# Antibody substitutions against a Mor transcription activator domain

The target was a Mor transcription activator domain-containing protein from Desulfovibrio vulgaris.

Target sequence: MMAYRNAAAVLPQHLLEEIQKHVDGAFLYIPRRQEQRRRWGENSPAREEMMRRDAAIVADYLEGERVRSLSERYHLSDKAIYRIIANRK

Starting antibody Fv, numbered sequentially along each chain: VH: EVQLVESGGGLVQPGGSLRLSCAASGFTFRDYVIHWVRQAPGKGLEWVARIGRLRGTTRYADSVKGRFTISADTSKNTAYLQMNSLRAEDTAVYYCARSPMSLDYPGGVIDYWGQGTLVTVSS VL: DIQMTQSPSSLSASVGDRVTITCRASQDVSDEIYNDLAWYQQKPGKAPKLLIYWADKLQSGVPSRFSGSGSGTDFTLTISSLQPEDFATYYCQQYESVPYTFGQGTKVEIK

A model of the two together, with the target as the first chain:
Amino acid sequence: MMAYRNAAAVLPQHLLEEIQKHVDGAFLYIPRRQEQRRRWGENSPAREEMMRRDAAIVADYLEGERVRSLSERYHLSDKAIYRIIANRK
Amino acid sequence: EVQLVESGGGLVQPGGSLRLSCAASGFTFRDYVIHWVRQAPGKGLEWVARIGRLRGTTRYADSVKGRFTISADTSKNTAYLQMNSLRAEDTAVYYCARSPMSLDYPGGVIDYWGQGTLVTVSS
Amino acid sequence: DIQMTQSPSSLSASVGDRVTITCRASQDVSDEIYNDLAWYQQKPGKAPKLLIYWADKLQSGVPSRFSGSGSGTDFTLTISSLQPEDFATYYCQQYESVPYTFGQGTKVEIK
């Protein structure tokens, strides 16, 4: 799981332009290369669910949702929410 | 130079409609949450609406919910506020404003404001 | 909704004075780490300008004579040595929850 990174700062311009043909103005998860070799189910359903939850939390935060609101919605402590946000930096 | 330039204000009768525009320049428009905040003449500030740029989520003050619609067009670097069923209490200067979408900055805080456009709702 | 109440509504002070403005929230606007409170300055006929966020973090480009403090429900903006250009109305804002709400403003006049 990766923190938010500006794609223009990380990717060569020609790759960024290719990505923009499919998706632009969006938050995009880029899997680690080794995940392409994993069988379906090597990441448990619970872990995959948690990863999707964490990405949604970060997107909500970026769009202006405050930590107290996210804490209530996702049933996590404020500390857990800030940990999730920090791990995405 | 960062700019947010509001337009579309004017005089309108109660029950009427107006569409405000906010032309953005000098920054990457899609990286910012856009807000509308209004200020009645001689009064304080009232937050009206915001739109996110990742999922396009909108939020509204209760006083305008169902009557106002915020939108953004990244290709034109422009945000809009469609105002329907206008009332006298909607009379205000309407500011366009932005918040960075950043993990290091609180998303509800406005770091830049336009100069505003006056909307007058009067018979 | 969280109501924000500023005190005083207006004040007059001389250049060089220390000025203190308070802001009280009707509900806690803090989490375990941050206070979701900002301060803005508005001069007549102009748009507001951000001074402080997270209650005590100075926005880039804002003079260091401005400072903020407080937590929970009680917050303070301080101008350590008032300058002629500080004549303005000051607003606090909570961004803990939607709708975001502002204090009624404090008008600072220079004697």

Every structure and outcome here came from computational prediction, with nothing measured in the lab.

## Light CDR1 and the target's Asp78

Trial 1 changed light glutamate 32 to serine and was predicted to strengthen binding. The glutamate had hydrogen-bonded to the backbone of target Lys79, but also pressed its negative charge against target Asp78. Serine kept only a backbone hydrogen bond to Asp78, so relief of that repulsion probably outweighed the lost contacts. This design became the current lead.

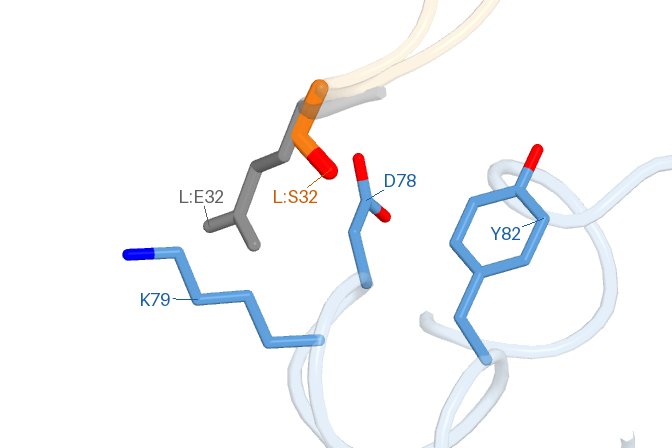
Light glutamate 32 (old side chain, gray) to serine (new, orange), with target Asp78, Lys79 and Tyr82 in blue. Dashes in these pictures mark polar contacts in a single prediction; the text counts only contacts that most of the models share.

Trial 2, light aspartate 31 to serine, weakened predicted binding. Serine still touched and hydrogen-bonded to target Tyr82, but neighboring light Ser32 lost its bond to target Asp78. The aspartate may have helped position the loop.

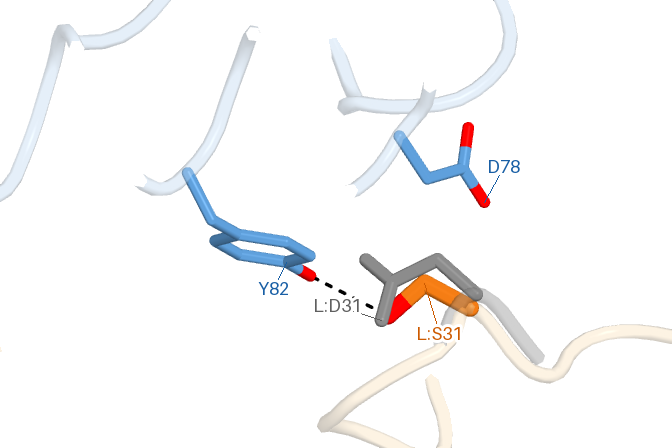
Light aspartate 31 to serine, with target Asp78 and Tyr82.

## Around the target's Glu63 and Tyr82

Trial 3 combined heavy arginine 55 to serine, heavy methionine 101 to phenylalanine and light tyrosine 100 to arginine. Binding was predicted to weaken. Heavy Arg55 had formed a salt bridge with target Asp60 and touched Ala59 and Glu63, whereas serine made no lasting contact. The phenylalanine lay against target Leu62 and Glu63, and the new arginine preserved a bond to target Gly64. Heavy Arg50 switched its salt bridge from target Glu65 to Glu63. Losing heavy Arg55 was a plausible cost, though not tested alone.

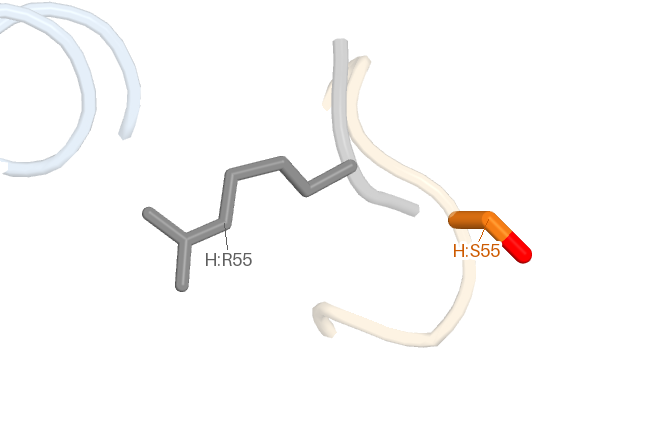
Heavy arginine 55 to serine, with no target residue near enough to draw.

In trial 4, light aspartate 31 to phenylalanine was expected to weaken binding. The ring settled against target Val67 and Asp78, giving up the hydrogen bond to Tyr82. Light Ser32 again lost target Asp78, and light Ile33 left target Tyr82, suggesting another disturbance of the loop.

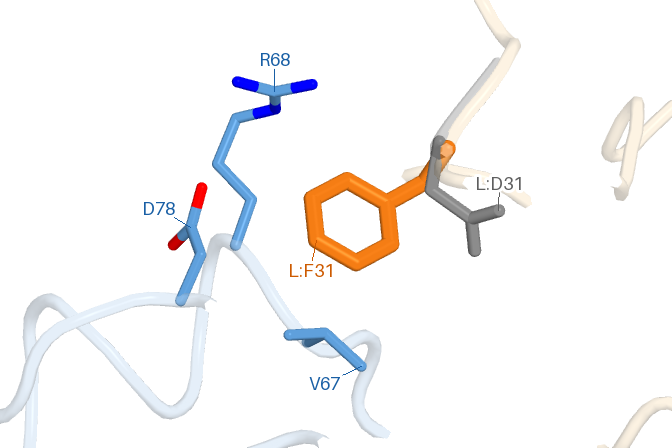
Light aspartate 31 to phenylalanine, with target Val67, Arg68 and Asp78.

Trial 5 changed heavy arginine 53 to glycine, heavy aspartate 104 to glutamate and light serine 32 to asparagine, and predicted binding weakened sharply. The glycine lacked arginine's backbone bond to target Glu63, the longer glutamate lost the salt bridge to target Lys89, and the asparagine left target Asp78 for Tyr82. Any of these could have contributed.

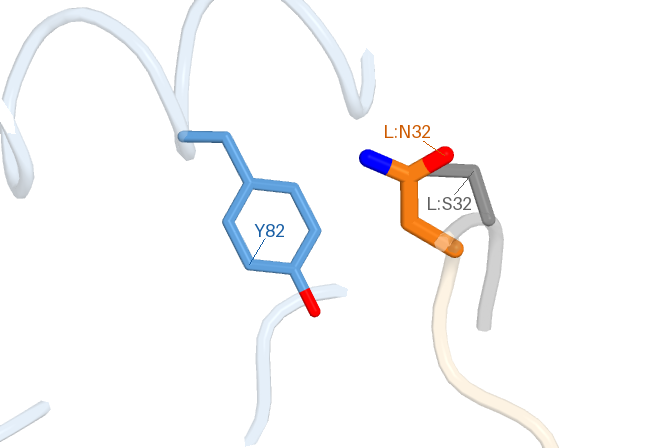
Light serine 32 to asparagine, with target Tyr82.

Trial 6 paired heavy arginine 53 to asparagine with light isoleucine 33 to tyrosine, leaving predicted binding essentially unchanged. The asparagine gave up the backbone bond to target Glu63, while the larger tyrosine reached target Lys79 as well as Tyr82. Loss and gain may have canceled, and the current lead stayed.

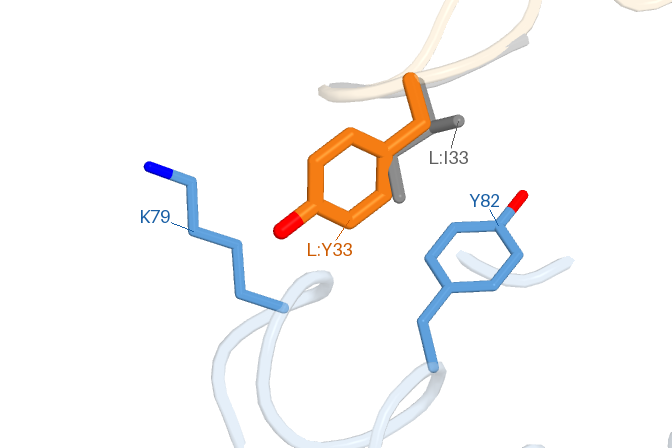
Light isoleucine 33 to tyrosine, with target Lys79 and Tyr82.

## Light CDR3 and heavy CDR2

Trial 7 took heavy arginine 53 to asparagine, light isoleucine 33 to tyrosine and light glutamate 96 to aspartate. This was predicted to strengthen binding, and all three entered the current lead. Only the aspartate distinguished it from trial 6, so it made the difference in this setting. Both acids formed a salt bridge with target Arg68, but the shorter one perhaps seated the antibody better: heavy Arg55 and Thr57 gained contact with target Glu63.

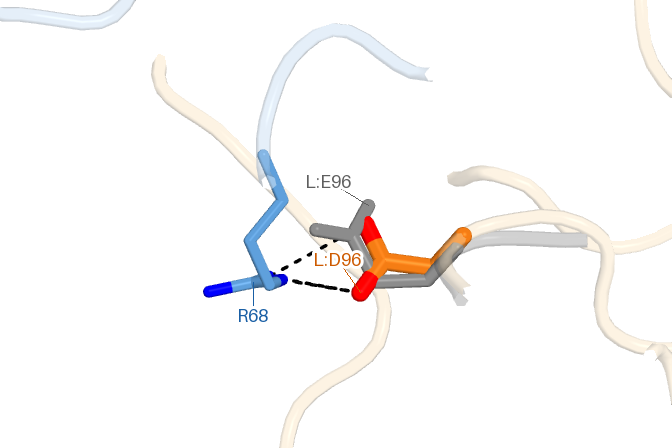
Light glutamate 96 to aspartate, with target Arg68.

In trial 8, heavy threonine 57 to isoleucine, heavy aspartate 104 to glutamate and light tyrosine 33 to valine were predicted to weaken binding greatly. Isoleucine lacked the hydroxyl that had bonded to target Glu63, and valine reached target Tyr82 but not Lys79. The glutamate merely grazed target Lys89, though the aspartate had no stable contact in this lead either. The individual costs remained unresolved.

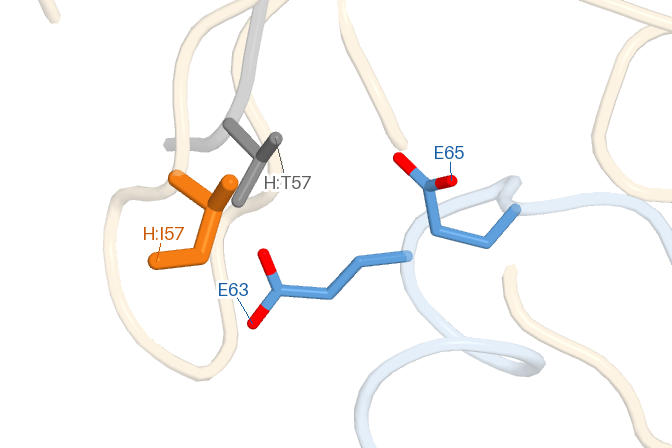
Heavy threonine 57 to isoleucine, with target Glu63 and Glu65.

Trial 9 changed light tyrosine 34 and light aspartate 96 both to histidine, giving weaker predicted binding. Light His34 still rested on target Tyr82. Light His96 touched target Arg68 without a salt bridge, making the lost charge the likelier cause.

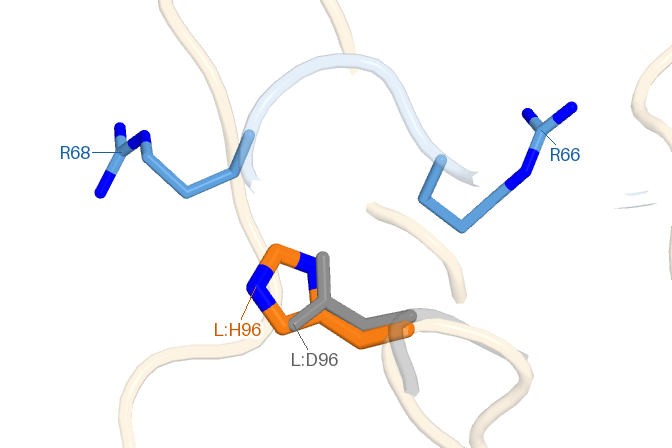
Light aspartate 96 to histidine, with target Arg66 and Arg68.

With heavy leucine 54 to isoleucine and light tyrosine 34 to serine, trial 10 was also expected to weaken binding. Isoleucine kept the backbone bond to target Glu63 while trading Ala59 for Leu62. The small serine scarcely reached target Tyr82, and light Asp36 lost its salt bridge to target Arg66. Losing the aromatic ring may have loosened this side.

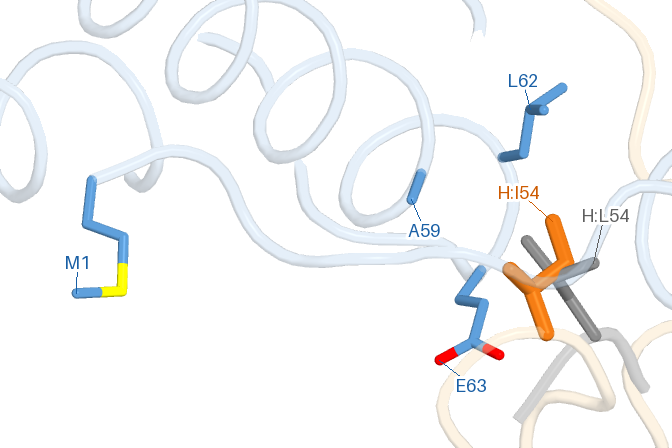
Heavy leucine 54 to isoleucine, with target Met1, Ala59, Leu62 and Glu63.

## Heavy-chain loops and the target's Arg66 and Arg68

Trial 11, heavy aspartate 31 to isoleucine with heavy proline 100 to alanine, strengthened predicted binding, and both joined the current lead. Neither position held a steady target contact before or after, although heavy Leu54 shifted from packing against target Ala59 and Glu63 to Leu62. The contacts did not explain the gain.

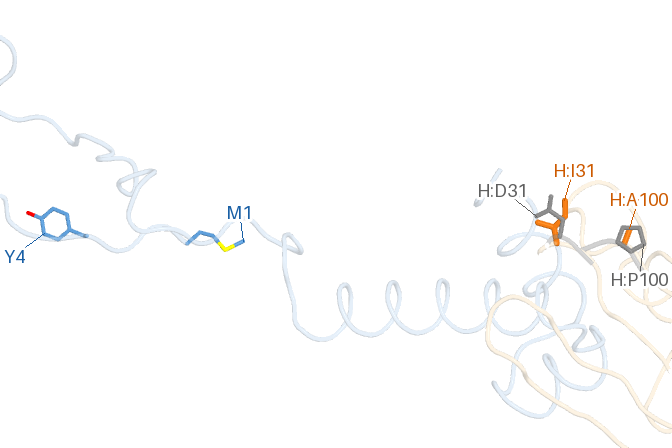
Heavy aspartate 31 to isoleucine and heavy proline 100 to alanine, with target Met1 and Tyr4.

Trial 12 changed only light aspartate 96 to glutamine, and binding was predicted to weaken substantially. The neutral amide touched target Arg68 but could not form a salt bridge, and light Tyr95 and Tyr100 lost contact with target Arg66. Light Asp28 paired with target Arg68 instead, evidently without compensating. As with histidine, the missing charge seemed costly.

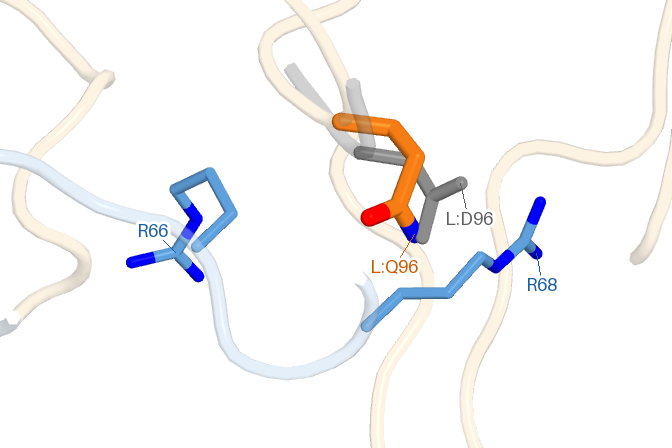
Light aspartate 96 to glutamine, with target Arg66 and Arg68.

In trial 13, light tyrosine 100 to histidine made little difference to predicted binding. Either ring lay against target Arg66, suggesting some tolerance here. The current lead kept tyrosine.

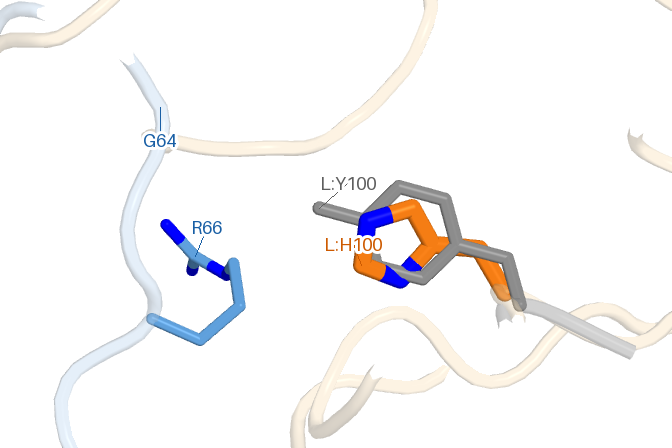
Light tyrosine 100 to histidine, with target Gly64 and Arg66.

Trial 14 combined light aspartate 31 to serine, light tyrosine 95 to alanine and light serine 97 to alanine, for much weaker predicted binding. Light Ser31 only brushed target Asp78 and Tyr82, and light Ala95 lost the backbone bond to target Arg66. Light position 97 was marginal either way. Given trial 2, the serine probably contributed, even though it removed a negative charge near target Asp78.

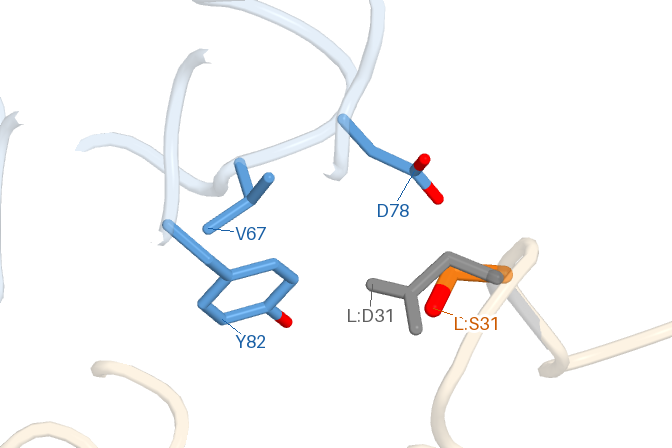
Light aspartate 31 to serine, with target Val67, Asp78 and Tyr82.

Trial 15 changed heavy glycine 52 to tyrosine, heavy arginine 55 to histidine and light aspartate 96 to tryptophan, and was predicted to weaken binding severely. No reliable bound arrangement emerged, so the new contacts were unknown. The substitutions removed the charges that had paired with target Asp60 and Arg68, and may have crowded target Glu63.

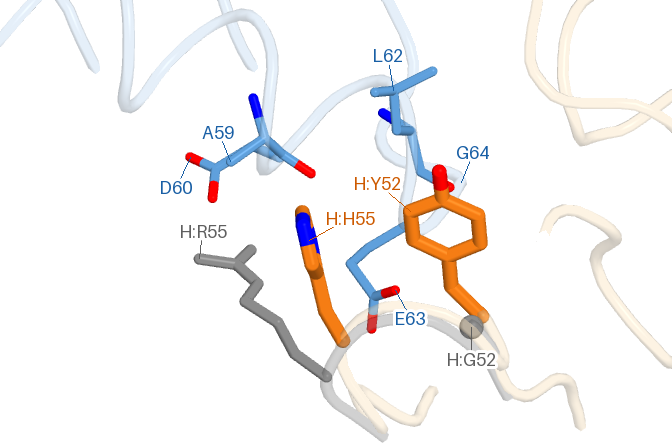
Heavy arginine 55 to histidine and heavy glycine 52 to tyrosine, overlaid on the earlier pose with target Ala59, Asp60, Leu62, Glu63 and Gly64.

## What the target wants from a binder

The best design came from trial 11, carrying heavy Ile31, Asn53 and Ala100 and light Ser32, Tyr33 and Asp96. It was predicted to bind far more strongly than the start, with moderate confidence in the interface.

Final sequence: VH: EVQLVESGGGLVQPGGSLRLSCAASGFTFRIYVIHWVRQAPGKGLEWVARIGNLRGTTRYADSVKGRFTISADTSKNTAYLQMNSLRAEDTAVYYCARSAMSLDYPGGVIDYWGQGTLVTVSS VL: DIQMTQSPSSLSASVGDRVTITCRASQDVSDSYYNDLAWYQQKPGKAPKLLIYWADKLQSGVPSRFSGSGSGTDFTLTISSLQPEDFATYYCQQYDSVPYTFGQGTKVEIK

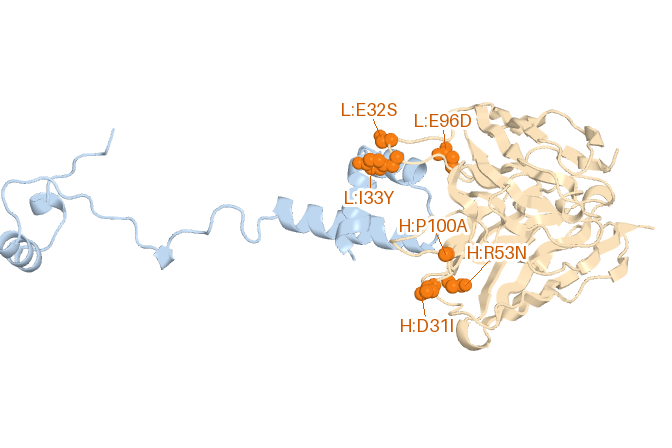
The final complex, target in pale blue and antibody in pale orange, with substituted side chains as orange spheres.

The predictions favored complementary charges, most clearly a short acid at light 96 facing target Arg68. The best design also paired light Asp36 with target Arg66, heavy Arg55 with target Asp60, and heavy Arg50 and Arg59 with target Glu65. Heavy residues 54 to 57 held target Glu63 through backbone bonds and the threonine hydroxyl, while heavy Met101 and Leu103 supplied hydrophobic contact around target Tyr61.

Near target Asp78, Lys79 and Tyr82, the predictions favored serine at light 32 and aspartate at light 31. Tyrosines at light 33 and 34 covered this patch, though neither was tested alone.

The clearest things to avoid were glutamate at light 32, losing the charge at light 96, and serine or phenylalanine at light 31. Combinations that removed heavy Arg55 or Thr57, or lengthened heavy Asp104, were also disfavored, with less certainty about the cause.